Nanobody design against a thioredoxin family protein from Alkalibacillus

Target sequence: MSQTETLQSIEEVRAFVAENDHALLFISSQGCSVCSALWPRIQDELETYDNIALGYVDVDEVKEVSGEYLVFTAPITLVFQNQKEVMREDRFIRIEAFSEKMDLMLT

Starting nanobody, numbered sequentially rather than by an antibody scheme: QVQLQESGGGLVQAGGSLRLSCAASGTLFSYFDMGWYRQAPGKERELVAGISTDGTTNYADSVKSRFTISRDNAKNTVYLQMNSLKPEDTAVYYCAATRMGLAPKGYWGQGTQVTVSS

Co-folded model of the target and the binder:
Amino acid sequence: MSQTETLQSIEEVRAFVAENDHALLFISSQGCSVCSALWPRIQDELETYDNIALGYVDVDEVKEVSGEYLVFTAPITLVFQNQKEVMREDRFIRIEAFSEKMDLMLT
Amino acid sequence: QVQLQESGGGLVQAGGSLRLSCAASGTLFSYFDMGWYRQAPGKERELVAGISTDGTTNYADSVKSRFTISRDNAKNTVYLQMNSLKPEDTAVYYCAATRMGLAPKGYWGQGTQVTVSS
Repeated sequence: MSQTETLQSIEEVRAFVAENDHALLFISSQGCSVCSALWPRIQDELETYDNIALGYVDVDEVKEVSGEYLVFTAPITLVFQNQKEVMREDRFIRIEAFSEKMDLMLT
Repeated sequence: QVQLQESGGGLVQAGGSLRLSCAASGTLFSYFDMGWYRQAPGKERELVAGISTDGTTNYADSVKSRFTISRDNAKNTVYLQMNSLKPEDTAVYYCAATRMGLAPKGYWGQGTQVTVSS
């Protein structure tokens, strides 16, 4: 089962990416209904993997992520492999294609 | 490859206006989300405004209602209209671009100085 964290500072975000061989950051914002709908779907799709960490970030609370990770809008899903960003998806993410890419990466 | 070049910066008096342009070369810019960032001396770079491929915009609270981002995909250009400028808006302004999918890349312009005098 994948592990989920809420990250509340840029230091926590950096540590999260550094400490996990596979990491996903979900970048949300206040009042984002698309974000509220999408985040549970991302968690469900990755539920069965135990080798990826999932991190939730509210960009309104951790403003530094927008500059550090080129986050222009919310939601944005960032995937890191060995501390390198390897996938980036906005609200138009196609879940089935995303799941296929994640399966190739994690298995 | 994408190359980004900003223009339109300069010195302006408080209450004035400037329009920044960012011209992209090397590929069709319509596939990219675009943003304007700024960095004042001694401060971290902050997002000012973003515009997605579908035209959805996002603004920092400090610039809402005063700044407007727009894009012209036929000209591969993004604009930042800055009205009611304040000395606090003084910074180097950078255009940035990214696209979605596997192996994403970020591109930055060289920056243009905006100085707002009181």

All structures and effects on binding described here are computed predictions, not laboratory measurements.

Step 1. The binder takes D33->Y in CDR1 and R99->W in CDR3. D33 rests against target F72, near the like-charged target D90, while R99 only grazes target R88. The variant ranks far worse than the starting design, which is retained. The model cannot place it reliably on the target, so new contacts are unknown. Either aromatic ring may be too bulky for its position.

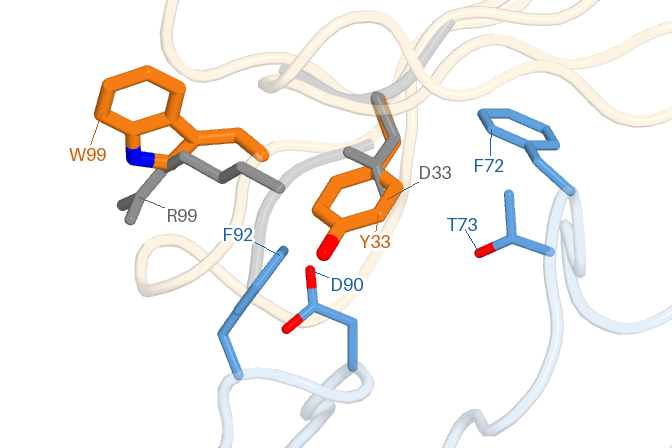
D33->Y and R99->W overlaid on the earlier pose near target F72, T73, D90 and F92, with old side chains gray, new ones orange and target residues blue. Throughout, dashed lines are the polar contacts of just the one model drawn; a bond that most other predictions lack is treated as absent in the text.

Step 2. CDR2 receives S52->D and T56->L, and CDR3 receives M100->T. S52 brushes target T73, T56 hydrogen-bonds to target R91, and M100 lies against target I76, R88, E89 and D90. Computed binding goes up, making this the best design so far. D52 forms a salt bridge with R91, L56 packs against the same arginine, and T100 keeps the methionine's partners except I76. Pairing R91's charge while covering its aliphatic stem is a plausible gain, though no mutation is tested alone.

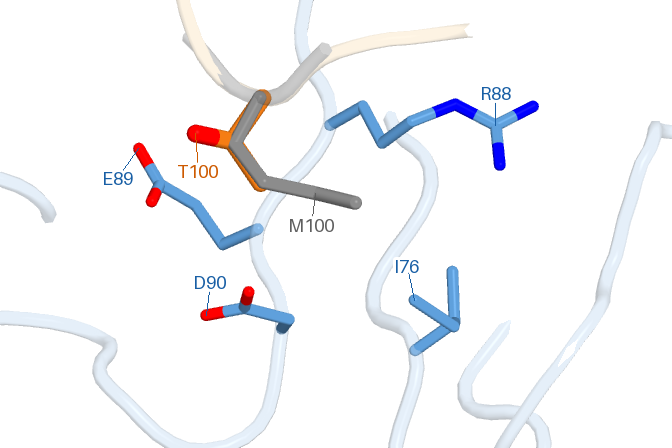
M100->T beside target I76, R88, E89 and D90.

Step 3. The mutations are G35->N in CDR1 and N58->L in CDR2. G35 lightly touches target F72, and N58 hydrogen-bonds to that residue's backbone. The pair is predicted to destabilize the complex severely and is dropped. No dependable pose emerges. A leucine side chain cannot make that hydrogen bond, and a side chain at 35 may crowd F72.

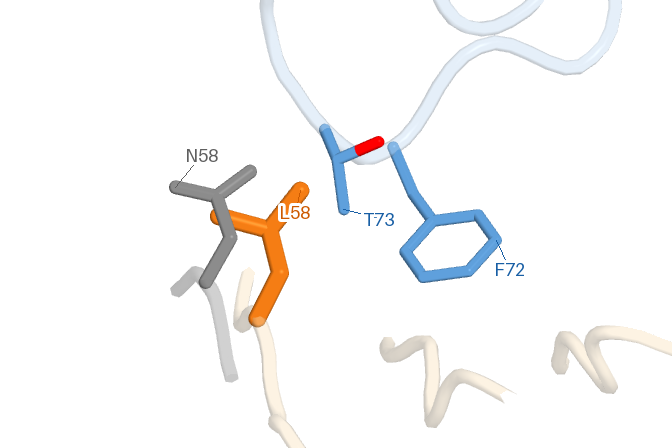
N58->L beside target F72 and T73.

Step 4. CDR3 takes A96->H, T98->A and P104->L. A96 grazes target L70 and F72, T98 packs against both and also hydrogen-bonds to target R88, and P104 lies along the target strand from E85 to R88. The design ranks far below the best so far and is discarded. Its placement is uncertain, and added bulk at 96, lost packing at 98 or a floppier loop without proline could each be responsible.

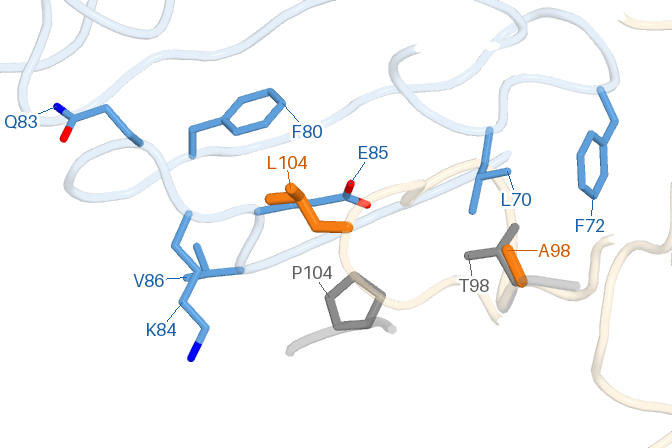
P104->L and T98->A overlaid on the earlier pose, with target L70, F72, F80 and Q83 through V86.

Step 5. The only mutation is A103->N in CDR3, where the alanine makes a backbone-to-backbone hydrogen bond with target V86. This is predicted to stabilize the complex, and N103 is carried forward. The same bond persists and no new contact appears, so the contacts do not explain the gain. Asparagine may suit the local loop shape or its polar surroundings.

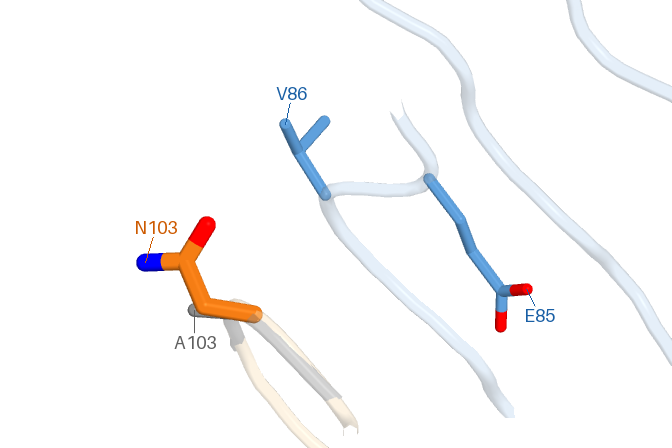
A103->N beside target E85 and V86.

Step 6. Each CDR changes, through M34->V, D54->Y and T98->I. M34 is in marginal contact with target F72, D54 sits against target F92, and T98 against target L70, F72 and R88. The result ranks better and becomes the best design so far. V34 stays marginal, Y54 meets F92, and I98 packs on L70 and R88 but no longer F72. Tyrosine and isoleucine probably suit these hydrophobic neighbors better than the polar residues they replace, but the credit cannot be divided.

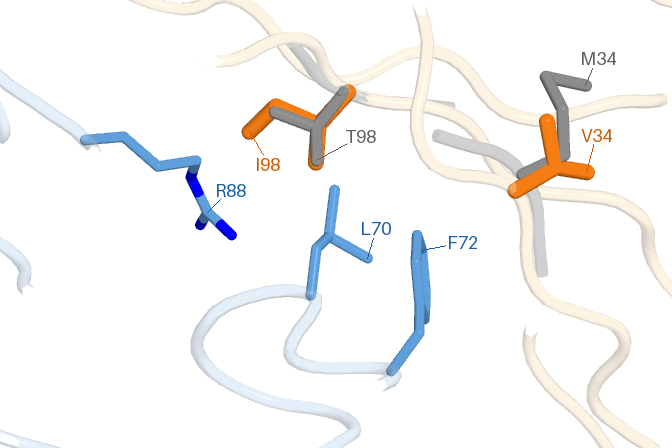
T98->I and M34->V with target L70, F72 and R88.

Step 7. V34->W in CDR1 joins A96->P and T100->K in CDR3. V34 skims target F72, A96 skims target L70 and F72, and T100 packs against target R88, E89 and D90. Computed binding goes down, so the step 6 design stays. P96 packs more fully on L70 and F72, and K100 gains a salt bridge to D90 while leaving E89. W34 still makes little contact. The added contacts may be outweighed by strain from fitting tryptophan or proline into the nanobody fold.

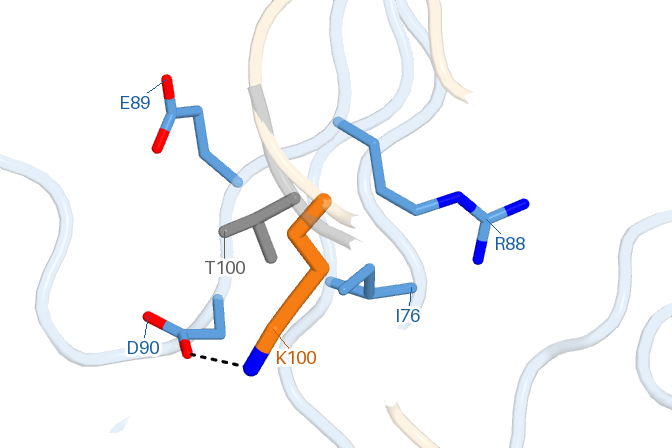
T100->K beside target I76, R88, E89 and D90.

Step 8. Adjacent CDR3 residues change through T100->I and G101->K. T100 contacts target R88 through D90, and G101 shares a backbone hydrogen bond with R88. The variant ranks much worse and is set aside. K101 in the binder keeps the bond, but I100 reaches only R88. Framework Y37 and L47 also lose target L70 and S66, respectively. The loop may need glycine's flexibility, or a polar residue facing the acidic E89 and D90.

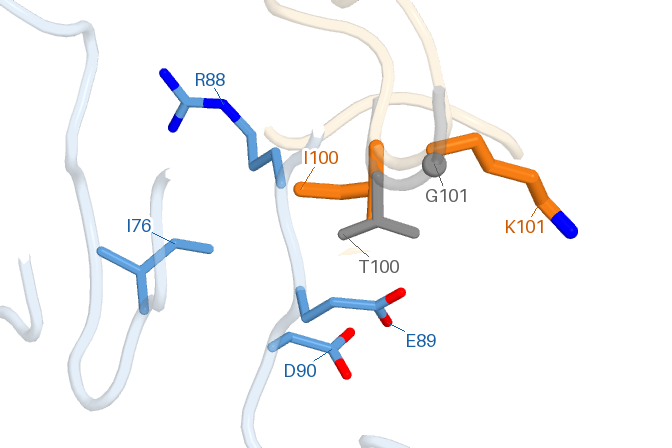
T100->I and G101->K with target I76, R88, E89 and D90.

Step 9. This step combines D52->E and N58->Q in CDR2 with A97->L in CDR3. D52 pairs with target R91, N58 bonds to the backbone of target F72, and A97 grazes target L70 and F72. Computed binding falls sharply, and none is kept. E52 preserves the salt bridge and adds a hydrogen bond to target T73. Q58 packs on T73 but loses the F72 bond, while L97 remains peripheral. That bond may depend on asparagine's exact length, although the larger residue at 97 could also hurt.

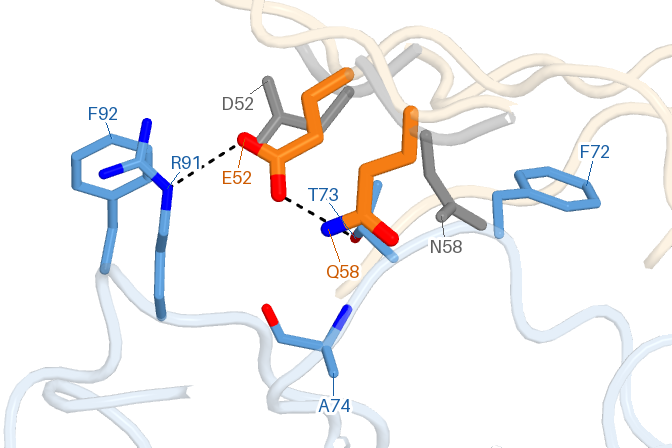
D52->E and N58->Q with target F72, T73, A74, R91 and F92.

Step 10. The binder takes L56->M, A96->T and N103->D. L56 covers target R91, A96 lies at the edge of target L70 and F72, and N103 bonds to the backbone of target V86. The combination ranks worse and is not adopted. M56 only brushes T73 and R91, T96 stays marginal, and D103 keeps the backbone bond. Binder D52 picks up T73, while Y37 loses packing on target S66. Thinner coverage of R91, or a negative charge near target E85, may account for the decline.

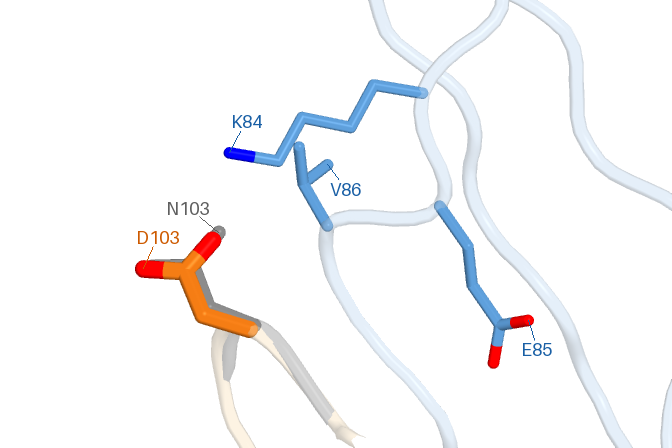
N103->D beside target K84, E85 and V86.

Step 11. D52->V removes the aspartate paired with target R91, and P104->D replaces the proline lying on target E85, V86 and R88. A large destabilization is predicted, leaving the best design so far unchanged. V52 packs on target T73, and D104 has no lasting contact. Binder Y54 now hydrogen-bonds to R91, but L56 loses it, and L47 and T100 also shed contacts. Losing the salt bridge and placing an acid near E85 are both likely costs.

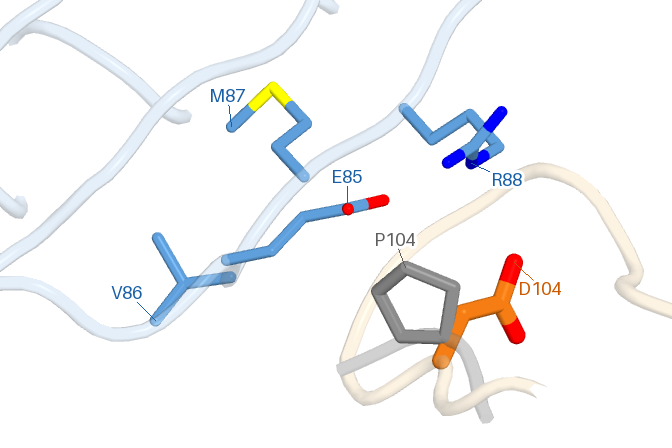
P104->D beside target E85, V86, M87 and R88.

Step 12. R99->L is tried alone, at a CDR3 position that only grazes target R88. Computed binding goes down, and the arginine stays. L99 is just as peripheral, yet binder T100 loses target E89 and D90, and Y37 loses L70. R99 therefore seems to act indirectly, perhaps by supporting the loop's shape or contributing favorable charge.

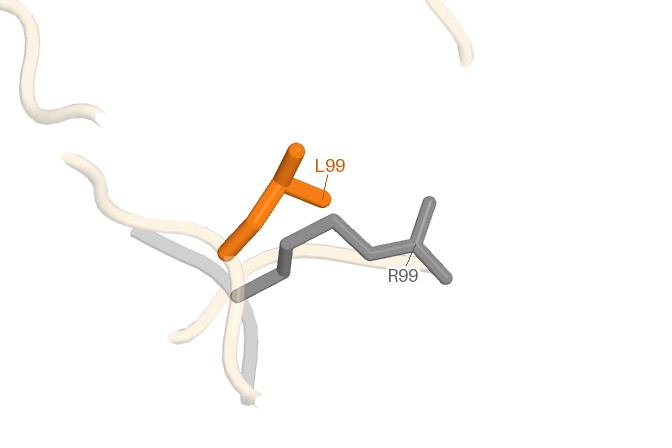
R99->L, with no target residue close enough to be drawn.

Step 13. CDR3 receives R99->V, L102->V and G106->S. L102 packs against target M87, while R99 and G106 lightly touch target R88 and L70, respectively. This ranks far worse and is rejected. V102 trades M87 for the target's helix residue K101, V99 and S106 remain marginal, and binder T100 again loses E89. Valine may be too short to reach M87, compounding the cost of replacing R99.

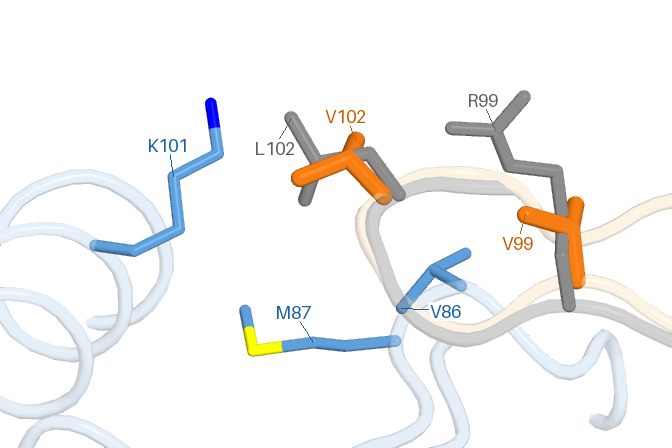
L102->V and R99->V with target V86, M87 and K101.

Step 14. The mutations are I98->M and G101->E in CDR3. I98 sits against target L70 and R88, and G101 makes its backbone bond to R88. Computed binding drops steeply, so the pair is dropped. M98 adds target F72, but E101 has no stable contact, and binder T100 moves from target R88, E89 and D90 to E85. Binder D52 also comes near the like-charged D90. The loop appears to slip along the strand, plausibly because glutamate cannot fill glycine's role.

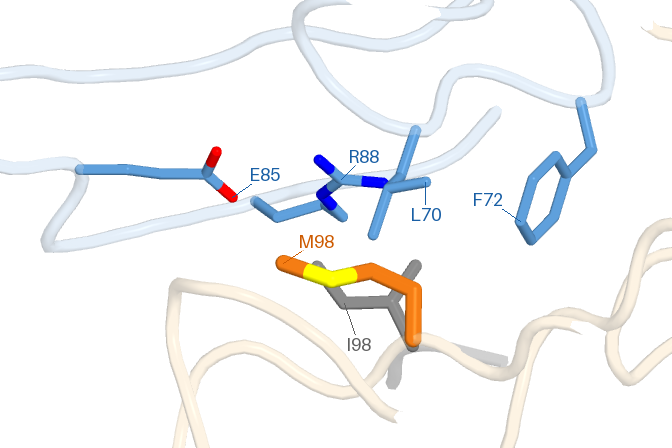
I98->M with target L70, F72, E85 and R88.

Step 15. P104->Y alone replaces the CDR3 proline resting on target E85, V86 and R88. It is predicted to destabilize the complex greatly, and proline is retained. Y104 keeps those partners and adds M87, but binder T100 loses R88, Y37 loses L70 and L47 loses S66. Since leucine and aspartate here also appear in poor variants, proline's compact, rigid ring probably matters more than extra contact area.

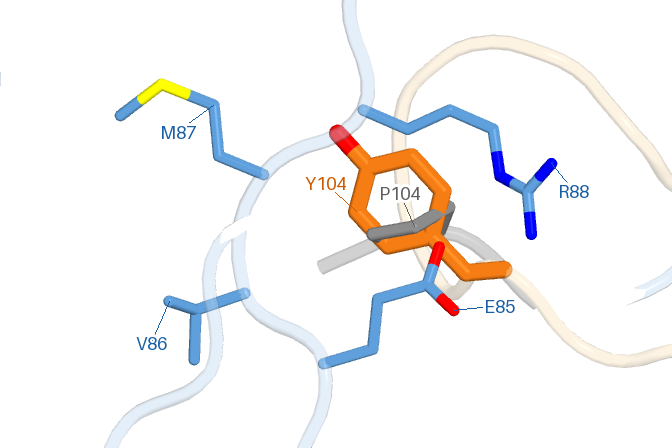
P104->Y beside target E85, V86, M87 and R88.

Step 16. G35->Y, L56->W and N103->S alter all three CDRs. G35 skims target F72, L56 lies on target R91, and N103 bonds to the backbone of target V86. The variant ranks far worse and goes no further. With no trustworthy pose, the cause is open, though crowding near F72 would fit both this result and step 3.

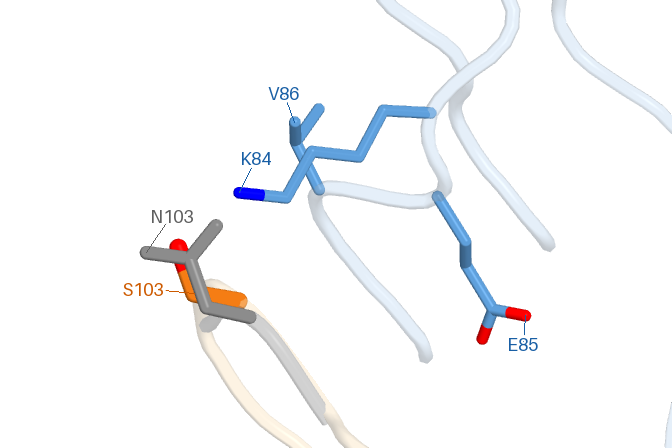
N103->S beside target K84, E85 and V86.

Step 17. Two glycines are replaced, through G50->D in CDR2 and G101->A in CDR3. G50 grazes target F72, and G101 bonds to the backbone of target R88. Computed binding goes down heavily, and both glycines stay. The model settles on no clear arrangement. An acid beside F72's ring is probably unfavorable, and even a methyl group at 101 may disturb the loop.

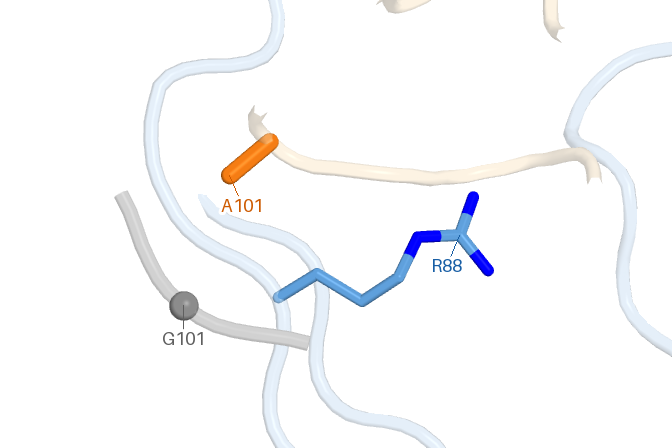
G101->A overlaid on the earlier pose, beside target R88.

Step 18. L56->I changes the CDR2 residue covering target R91, and N103->G changes the CDR3 residue bonded to target V86. The design ranks below the best so far and is not kept. Both interactions survive, so the contacts offer no explanation. Glycine may loosen the loop, or isoleucine may fit R91 less snugly.

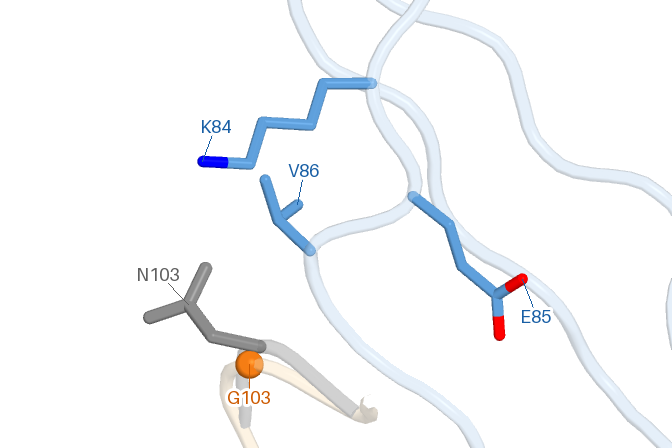
N103->G beside target K84, E85 and V86.

Step 19. F32->Y in CDR1 accompanies I98->M in CDR3. F32 has no persistent target contact, and I98 packs against target L70 and R88. Computed binding goes up, and both mutations are kept. Y32 stays off the target, while M98 reaches F72 as well as L70 and R88. Flexible methionine may fill this patch better, though an indirect effect of Y32 is possible. Its presence here points to G101->E as the likelier problem in step 14. Binder Y37 loses L70, L47 loses S66 and P104 loses R88, so those contacts appear dispensable.

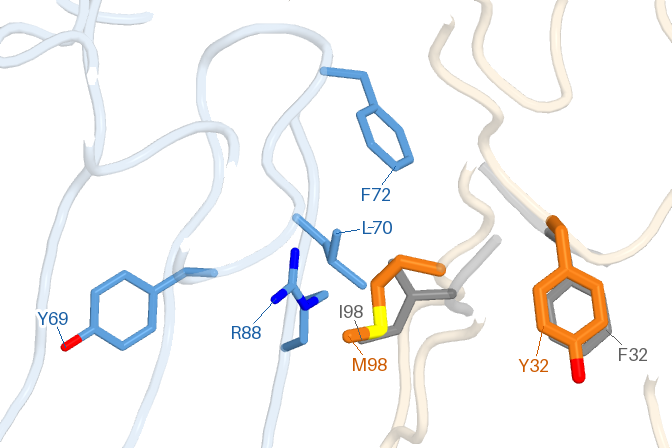
I98->M and F32->Y with target Y69, L70, F72 and R88.

The step 19 design is the best overall, ranking far better than the start with a confidently predicted interface. It carries F32->Y, M34->V, S52->D, D54->Y, T56->L, T98->M, M100->T and A103->N.

Final sequence: QVQLQESGGGLVQAGGSLRLSCAASGTLFSYYDVGWYRQAPGKERELVAGIDTYGLTNYADSVKSRFTISRDNAKNTVYLQMNSLKPEDTAVYYCAAMRTGLNPKGYWGQGTQVTVSS

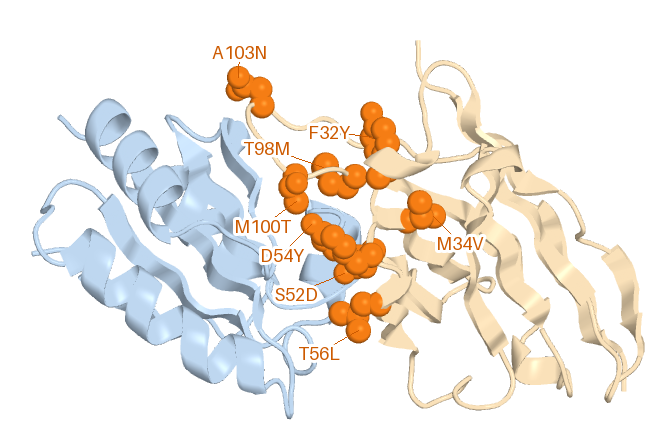
The final complex, with the target pale blue, the binder pale orange and side chains that differ from the start shown as orange spheres.

The predictions favor a binder that encloses target F72 without crowding it. Binder D33, Y37, L47, A96 and M98 surround that residue, and N58 bonds to its backbone. Framework Y37 also hydrogen-bonds to target S66, and W108 covers G67 and L70. At target R91 and F92, the favored combination is a short acid at binder 52, leucine at 56 and an aromatic ring at 54.

Along the target strand, the predictions favor a CDR3 that holds its shape. Binder G101 and N103 make backbone bonds to target R88 and V86, L102 covers M87, P104 rests on E85, and a small polar T100 lies against R88 through D90. R99 is worth keeping despite its scant contact.

The clearest changes to avoid are R99->L and P104->Y, each unfavorable on its own. Evidence from combined mutations also argues against side chains at binder glycines 35, 50 and 101, larger residues at 96, replacement of N58, and acids at 103 or 104 near target E85. Extra contacts do not reliably raise computed binding, particularly when they come at the expense of these features.